Editing a minibinder against ribosomal protein uS17

A methionine flanked by a lysine and an aspartate sits in a loop of uS17, a protein of the bacterial small ribosomal subunit. It offers a greasy spot on a target rich in positive charge.

Target sequence: MTEANTETGSSATEAATAGRGRRQVKVGTVISDKMDKTVVVSVEKPVMHRLYHRMMKRSSKFVAHDENNECREGDVVSLVSSRPLSKRKRWRVQEVLQRAEG

Starting binder, 94 residues: SEEEEEMTEEELEYFEEQMDQIEILAEMYEDASEKDREVILKLVLEMSKDMKEYPGFDEFMKEFKKKNPSFYKALKKMVKESDYSEEDFPPFLQ

Backbone model:
Amino acid sequence: MTEANTETGSSATEAATAGRGRRQVKVGTVISDKMDKTVVVSVEKPVMHRLYHRMMKRSSKFVAHDENNECREGDVVSLVSSRPLSKRKRWRVQEVLQRAEG
Amino acid sequence: SEEEEEMTEEELEYFEEQMDQIEILAEMYEDASEKDREVILKLVLEMSKDMKEYPGFDEFMKEFKKKNPSFYKALKKMVKESDYSEEDFPPFLQ
Repeated sequence: MTEANTETGSSATEAATAGRGRRQVKVGTVISDKMDKTVVVSVEKPVMHRLYHRMMKRSSKFVAHDENNECREGDVVSLVSSRPLSKRKRWRVQEVLQRAEG
Repeated sequence: SEEEEEMTEEELEYFEEQMDQIEILAEMYEDASEKDREVILKLVLEMSKDMKEYPGFDEFMKEFKKKNPSFYKALKKMVKESDYSEEDFPPFLQ
């Protein structure tokens, strides 16, 4: 590859903000661990509803890869986006932050 | 009150993220076991209830139906055969 040297500082900053090579992180609770190497994570976010002028909680569901089948329903996990350059983003479990309690 | 009633950028981002997840779930459905397919269908139905308020959802579902005819057919069947009220879902799934 010809250009091993990095871009200027301005270009590097712009690339980070543009999301190229940038990963998003979300934190949520596992709501399904029934699929092989796959979990569904619910991330709650308060959103202002324009018509009602109230903060309404929205539950975003994300399908995430769990390579080791480690997550269980109720666990709090962090997710990272995989393949950030892909049009179709996929999430994977980065870390189990808190185990469900019995 | 305001003359225009428009969705906020936060609501639009929420909707776009969920449409992306619905597309991913539909792709997974094609290769999934019968048990996993049921999990996927139930999840998408729950997500669809939240999207009744988004007027662009019907347009999304028209294109989604073309890309994922088997998945769409299974969704409508589940709505009709279960105890769900069809009125709880967007018109395109009724």

All structures and binding outcomes here are computational estimates, and none has been measured.

What does E53->K do in a binder loop? Predicted binding stays about level, so the start remains the running best. The glutamate hydrogen-bonds to target H49 and pairs with target R58, whereas lysine only grazes target M56. Binder E10 takes over from E11 in pairing with that arginine, perhaps cushioning the loss.

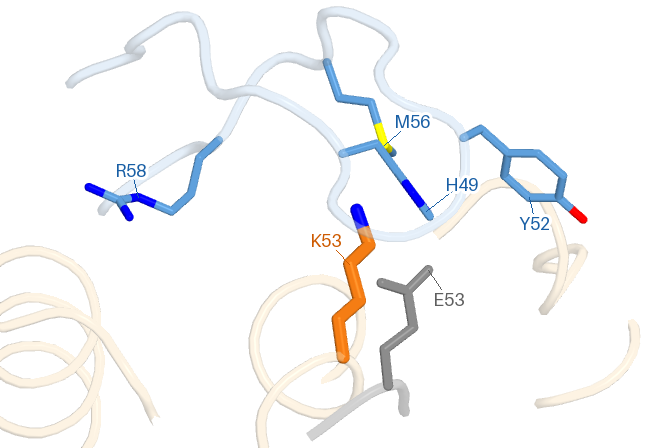
E53->K, with the old side chain gray, the new one orange, and target H49, Y52, M56 and R58 blue. In every panel, a dashed line is a polar contact in that particular model; the text follows the consensus of the predictions, so the two can differ.

How does V44->I/E86->Y/P90->A fare? It scores alongside the start and is set aside. These positions, in helix 2 and a loop, make no lasting target contact before or after.

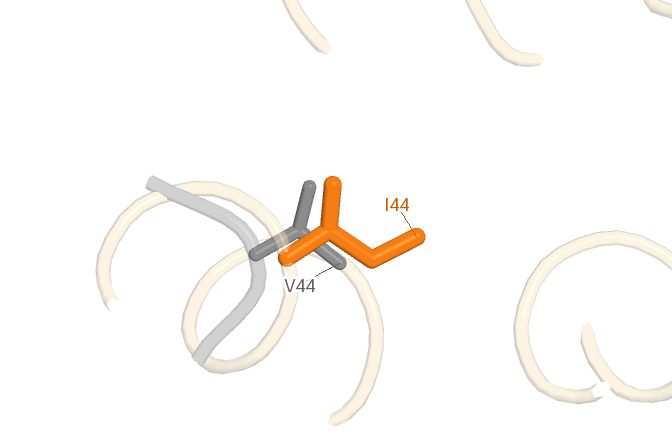
V44->I, with no target residue near enough to draw.

What follows from Y14->E in helix 1? The predicted effect is neutral, and tyrosine stays. Its packing against target R58 and S60 gives way to salt bridges with target K45 and R58, apparently an even trade.

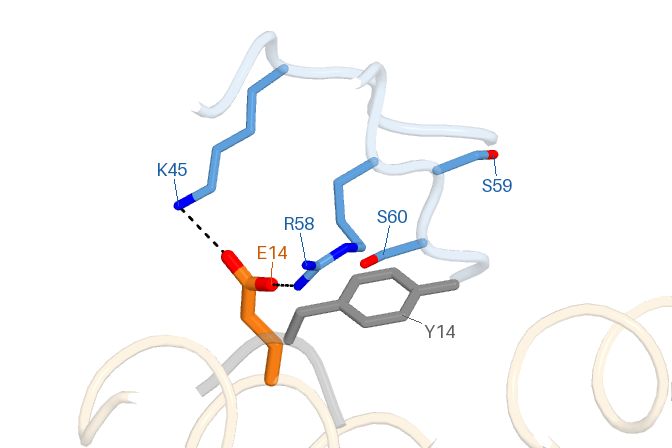
Y14->E beside target K45, R58, S59 and S60.

And E9->P, early in helix 1? Predicted binding is stronger, making this the running best. Neither residue has a steady target contact, so contacts do not explain the gain. Proline often suits a helix's first turn and may steady this one.

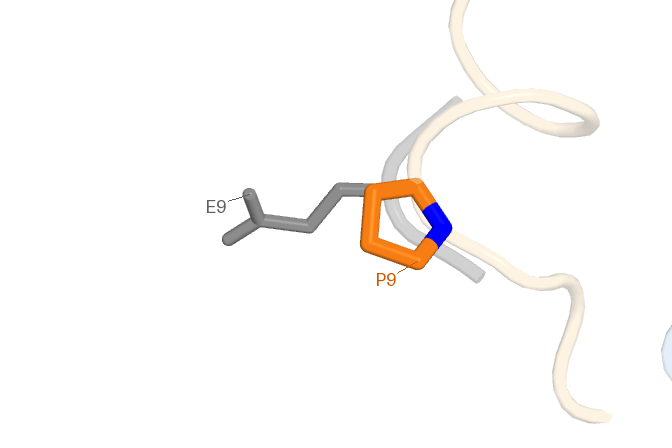
E9->P, with no target residue within drawing range.

Does E6->L matter? Predicted binding hardly moves, and the edit is dropped. Either side chain merely brushes target R50 from a loop, so leucine probably finds little surface to bury.

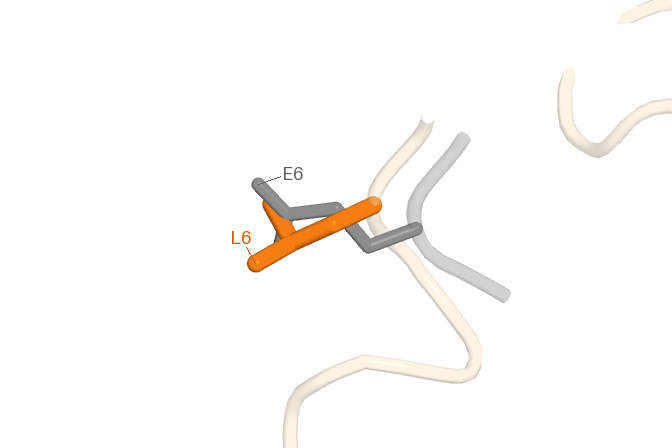
E6->L, with no target residue close enough to show.

What comes of E27->D in helix 1? The design ties with the running best and is not kept. Glutamate lies against target R88 and forms salt bridges with it and target R90. The shorter aspartate keeps only the R88 bridge, which seems sufficient.

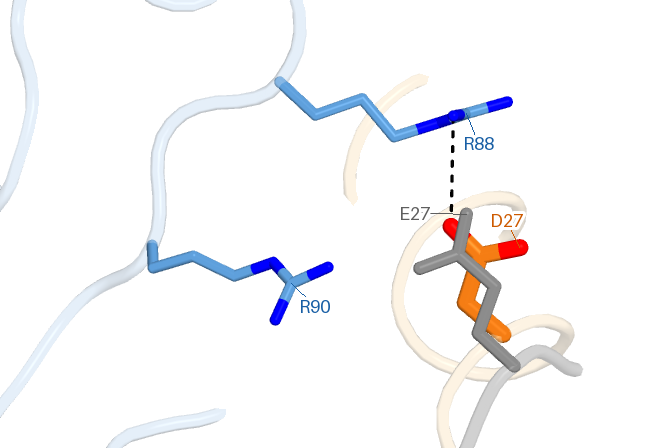
E27->D beside target R88 and R90.

How does helix 2 take V39->E? The predicted effect is neutral, so valine remains. Both residues rest against target K34 and M35, and the new charge forms no salt bridge with the lysine.

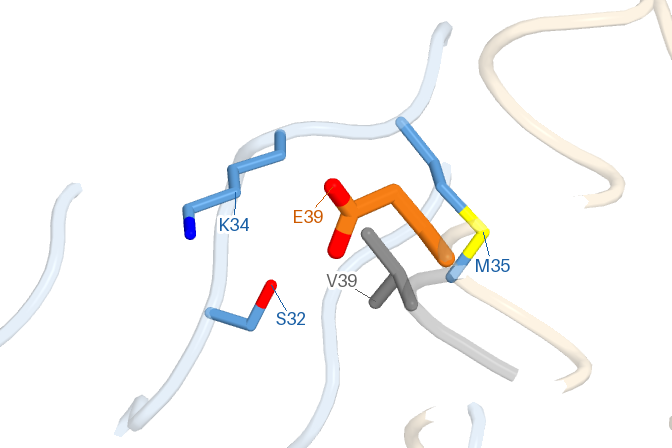
V39->E near target S32, K34 and M35.

What about E6->R/D20->N/I24->V? It scores level with the running best, which stands. In helix 1, N20 keeps a hydrogen bond to the target K89 backbone, adds one to the target K87 backbone and leans on target R88. Binder V24 preserves the packing on target R88 and R90, while R6 only skims the target. Losses elsewhere, including binder E17's bridge to target K45, may offset the additions.

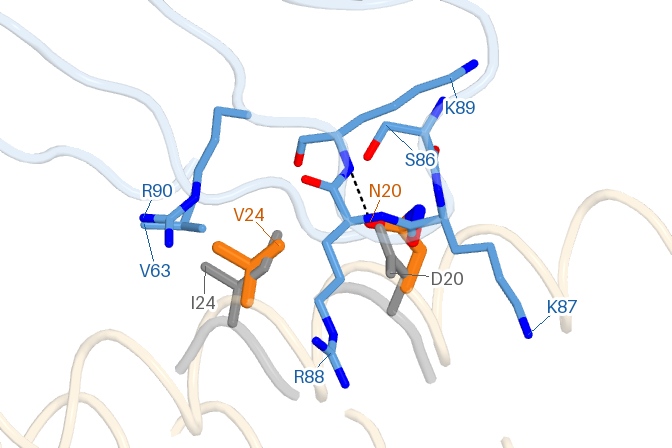
D20->N/I24->V among target V63, K87, R88, K89 and R90.

Where does D36->E/V39->T/E53->P land? It scores far below the running best and is discarded. Beforehand, binder D36 and V39 both press on target M35, and binder E53 pairs with target R58. The variant cannot be placed reliably, so its contacts are unknown. Positions 39 and 53 each tolerate another substitution, which casts suspicion on position 36, though proline could also distort its loop.

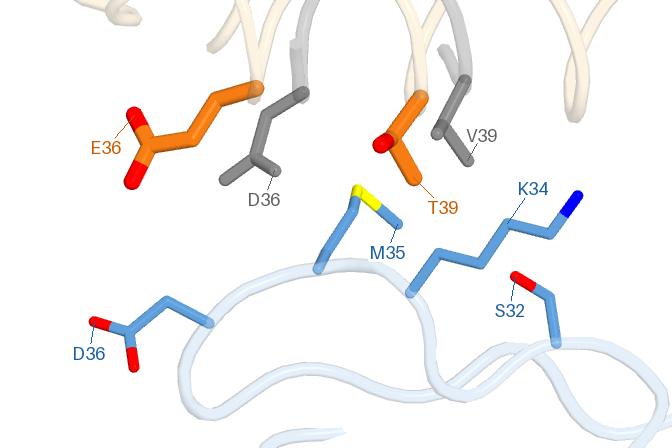
D36->E/V39->T laid onto the earlier design's pose, near target S32, K34, M35 and D36.

What is the effect of T8->A/E27->W/K35->Y? It is predicted to diminish binding and is not kept. Binder T8, in a loop, hydrogen-bonds to the target M48 backbone and packs against target M48 and R50, which alanine scarcely reaches. Binder W27 still lies on target R88 but cannot form salt bridges, while binder Y35 gains packing on target K34. The lost polar contacts plausibly outweigh that gain, though no edit is isolated.

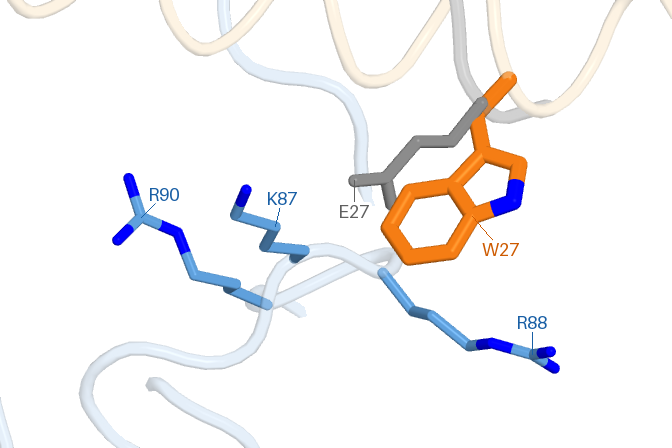
E27->W beside target K87, R88 and R90.

How does I40->M/Y72->F/L75->M compare? The predicted effect is positive, and all three edits join the running best. Binder M40, in helix 2, meets target M35 as isoleucine does, and the two helix 4 positions have no steady target contact. Elsewhere, binder D20 gains a salt bridge with target R88, and binder D36 a hydrogen bond to the backbone of target D36. Subtle repacking may be responsible, but no single edit can be credited.

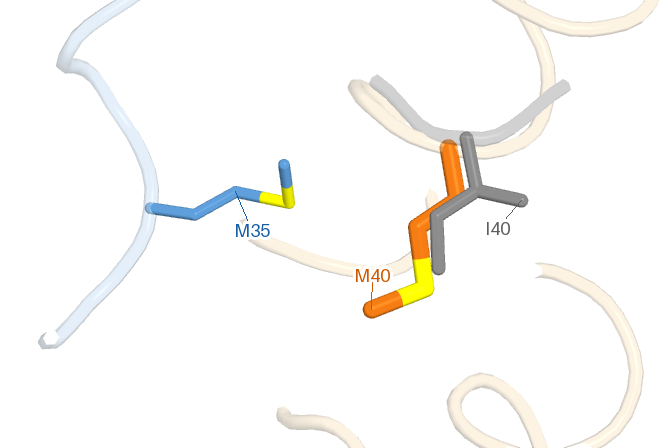
I40->M beside target M35.

What happens with T8->Q/P9->Q/D36->L? Predicted binding is much weaker, and the design is rejected. Binder Q8 loses threonine's contact with target R50, and Q9 removes the proline favored earlier. Binder L36 still touches target M35, but its side chain cannot hydrogen-bond to the target backbone. Binder D20 also lets go of target R88. Any of these may contribute.

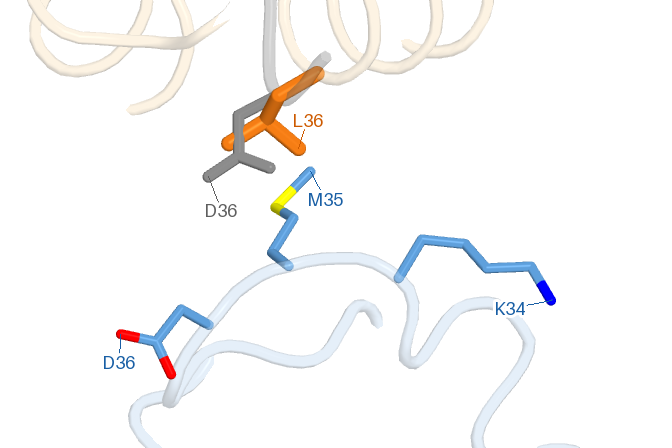
D36->L near target K34, M35 and D36.

What does Y14->R bring? It is predicted to boost binding and becomes the running best. Arginine keeps the packing against target R58 and adds hydrogen bonds to target S60 and the target S59 backbone. A cation seems unpromising on so basic a surface, but its reach and hydrogen-bond donors appear to suit this strand better than tyrosine's ring or glutamate's charge.

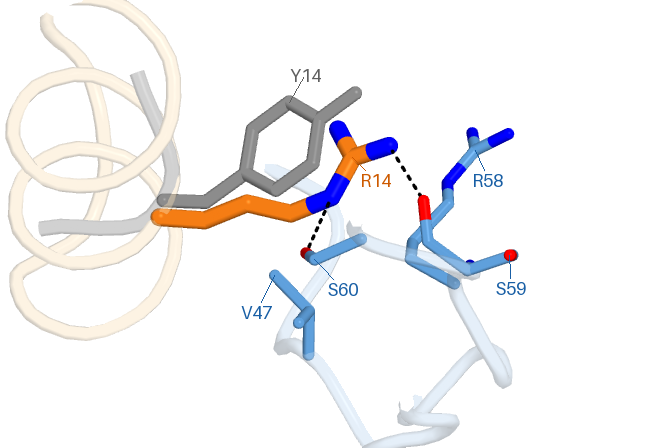
Y14->R beside target V47, R58, S59 and S60.

Does E5->N/E10->D/M40->I shift anything? Predicted binding is essentially unchanged, and the edits are left behind. Binder N5 gives up a faint touch on target R50. Binder D10 stays on target V47 and adds packing and a backbone hydrogen bond at target M48. Binder I40 still meets target M35, while binder D36 loses its hydrogen bond, so gains and losses may cancel.

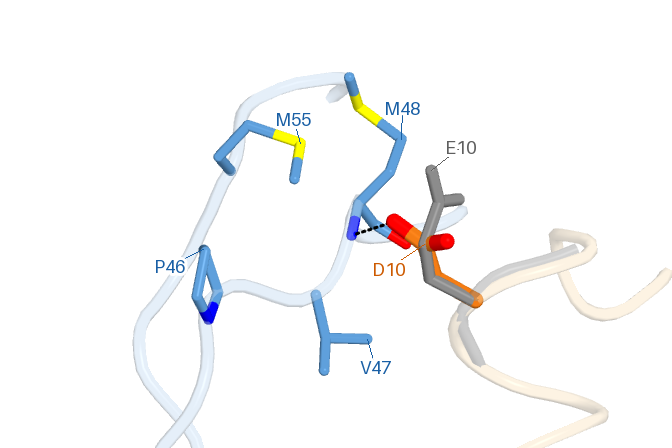
E10->D near target P46, V47, M48 and M55.

How does E3->W/Q18->S/P55->D turn out? It scores below the running best and is dropped. Binder Q18, in helix 1, lies on target S60 and hydrogen-bonds to the target K61 backbone, which serine seems too short to reach. Binder D55 loses proline's packing on target R50, and position 3 has no steady contact either way. Binder T8 and E11 also lose bonds to the target backbone, so the cause may be shared.

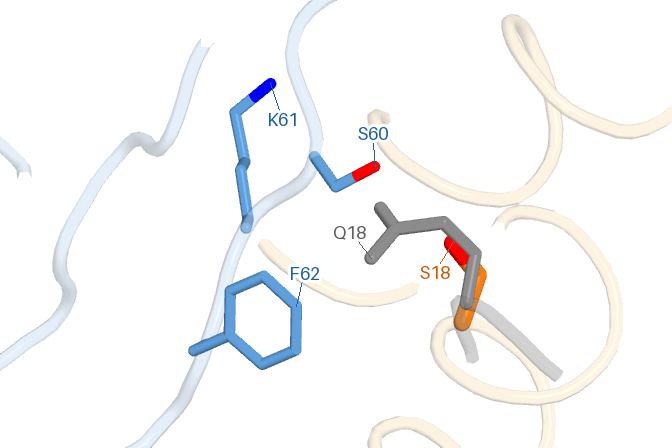
Q18->S beside target S60, K61 and F62.

What of E10->I in helix 1? The predicted effect is negative, so glutamate stays. Both residues pack against target V47, but nearby binder T8 loses its hold on target M48 and R50. Since aspartate appears tolerated here, the branched, nonpolar isoleucine may be unsettling the adjoining loop.

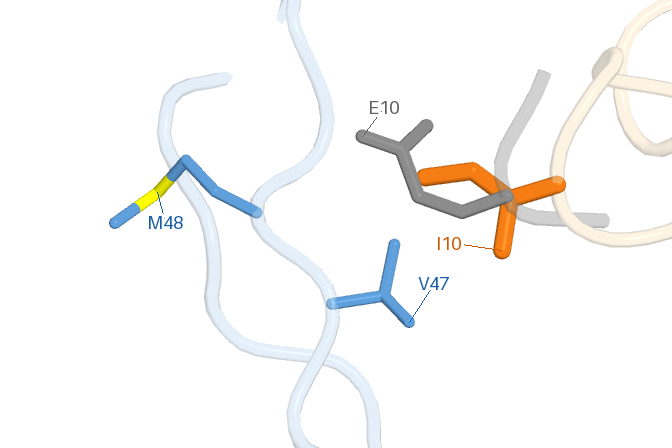
E10->I beside target V47 and M48.

The best design overall carries E9->P/Y14->R/I40->M/Y72->F/L75->M. Its predicted binding is far stronger than the start's, and its interface is modelled with confidence.

Final sequence: SEEEEEMTPEELERFEEQMDQIEILAEMYEDASEKDREVMLKLVLEMSKDMKEYPGFDEFMKEFKKKNPSFFKAMKKMVKESDYSEEDFPPFLQ

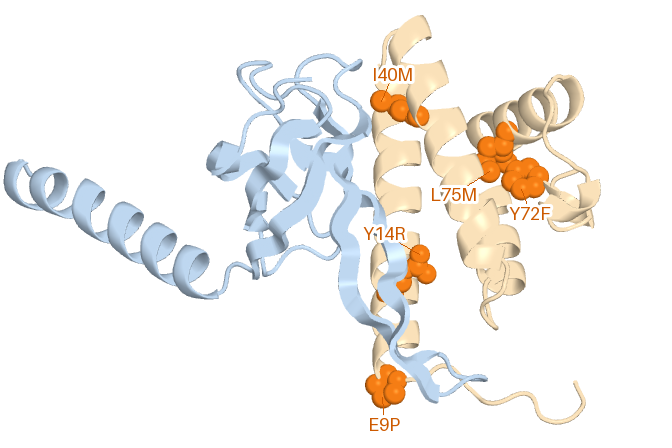
The final complex, with the target pale blue, the binder pale orange and side chains that differ from the start as orange spheres.

The predictions favor a helix whose long polar side chains reach the target's backbone: binder R14, Q18 and Q21 bond to target S59, K61 and V63. Acidic binder residues 13, 17 and 27 pair with target K45, K26 and R88, though extra acids at binder 14 or 39 bring no predicted gain. Around the helix's start, the favored arrangement is T8 bonded to the target M48 backbone, proline at 9 and an acid at 10. Helix 2 covers target M35 with binder D36, V39 and a hydrophobic residue at 40, where methionine is favored together with F72 and M75.

The predictions argue against isoleucine at binder position 10. Less certainly, because those edits come in groups, they also argue against replacing binder T8 or D36, shortening Q18 or removing the acid at 27.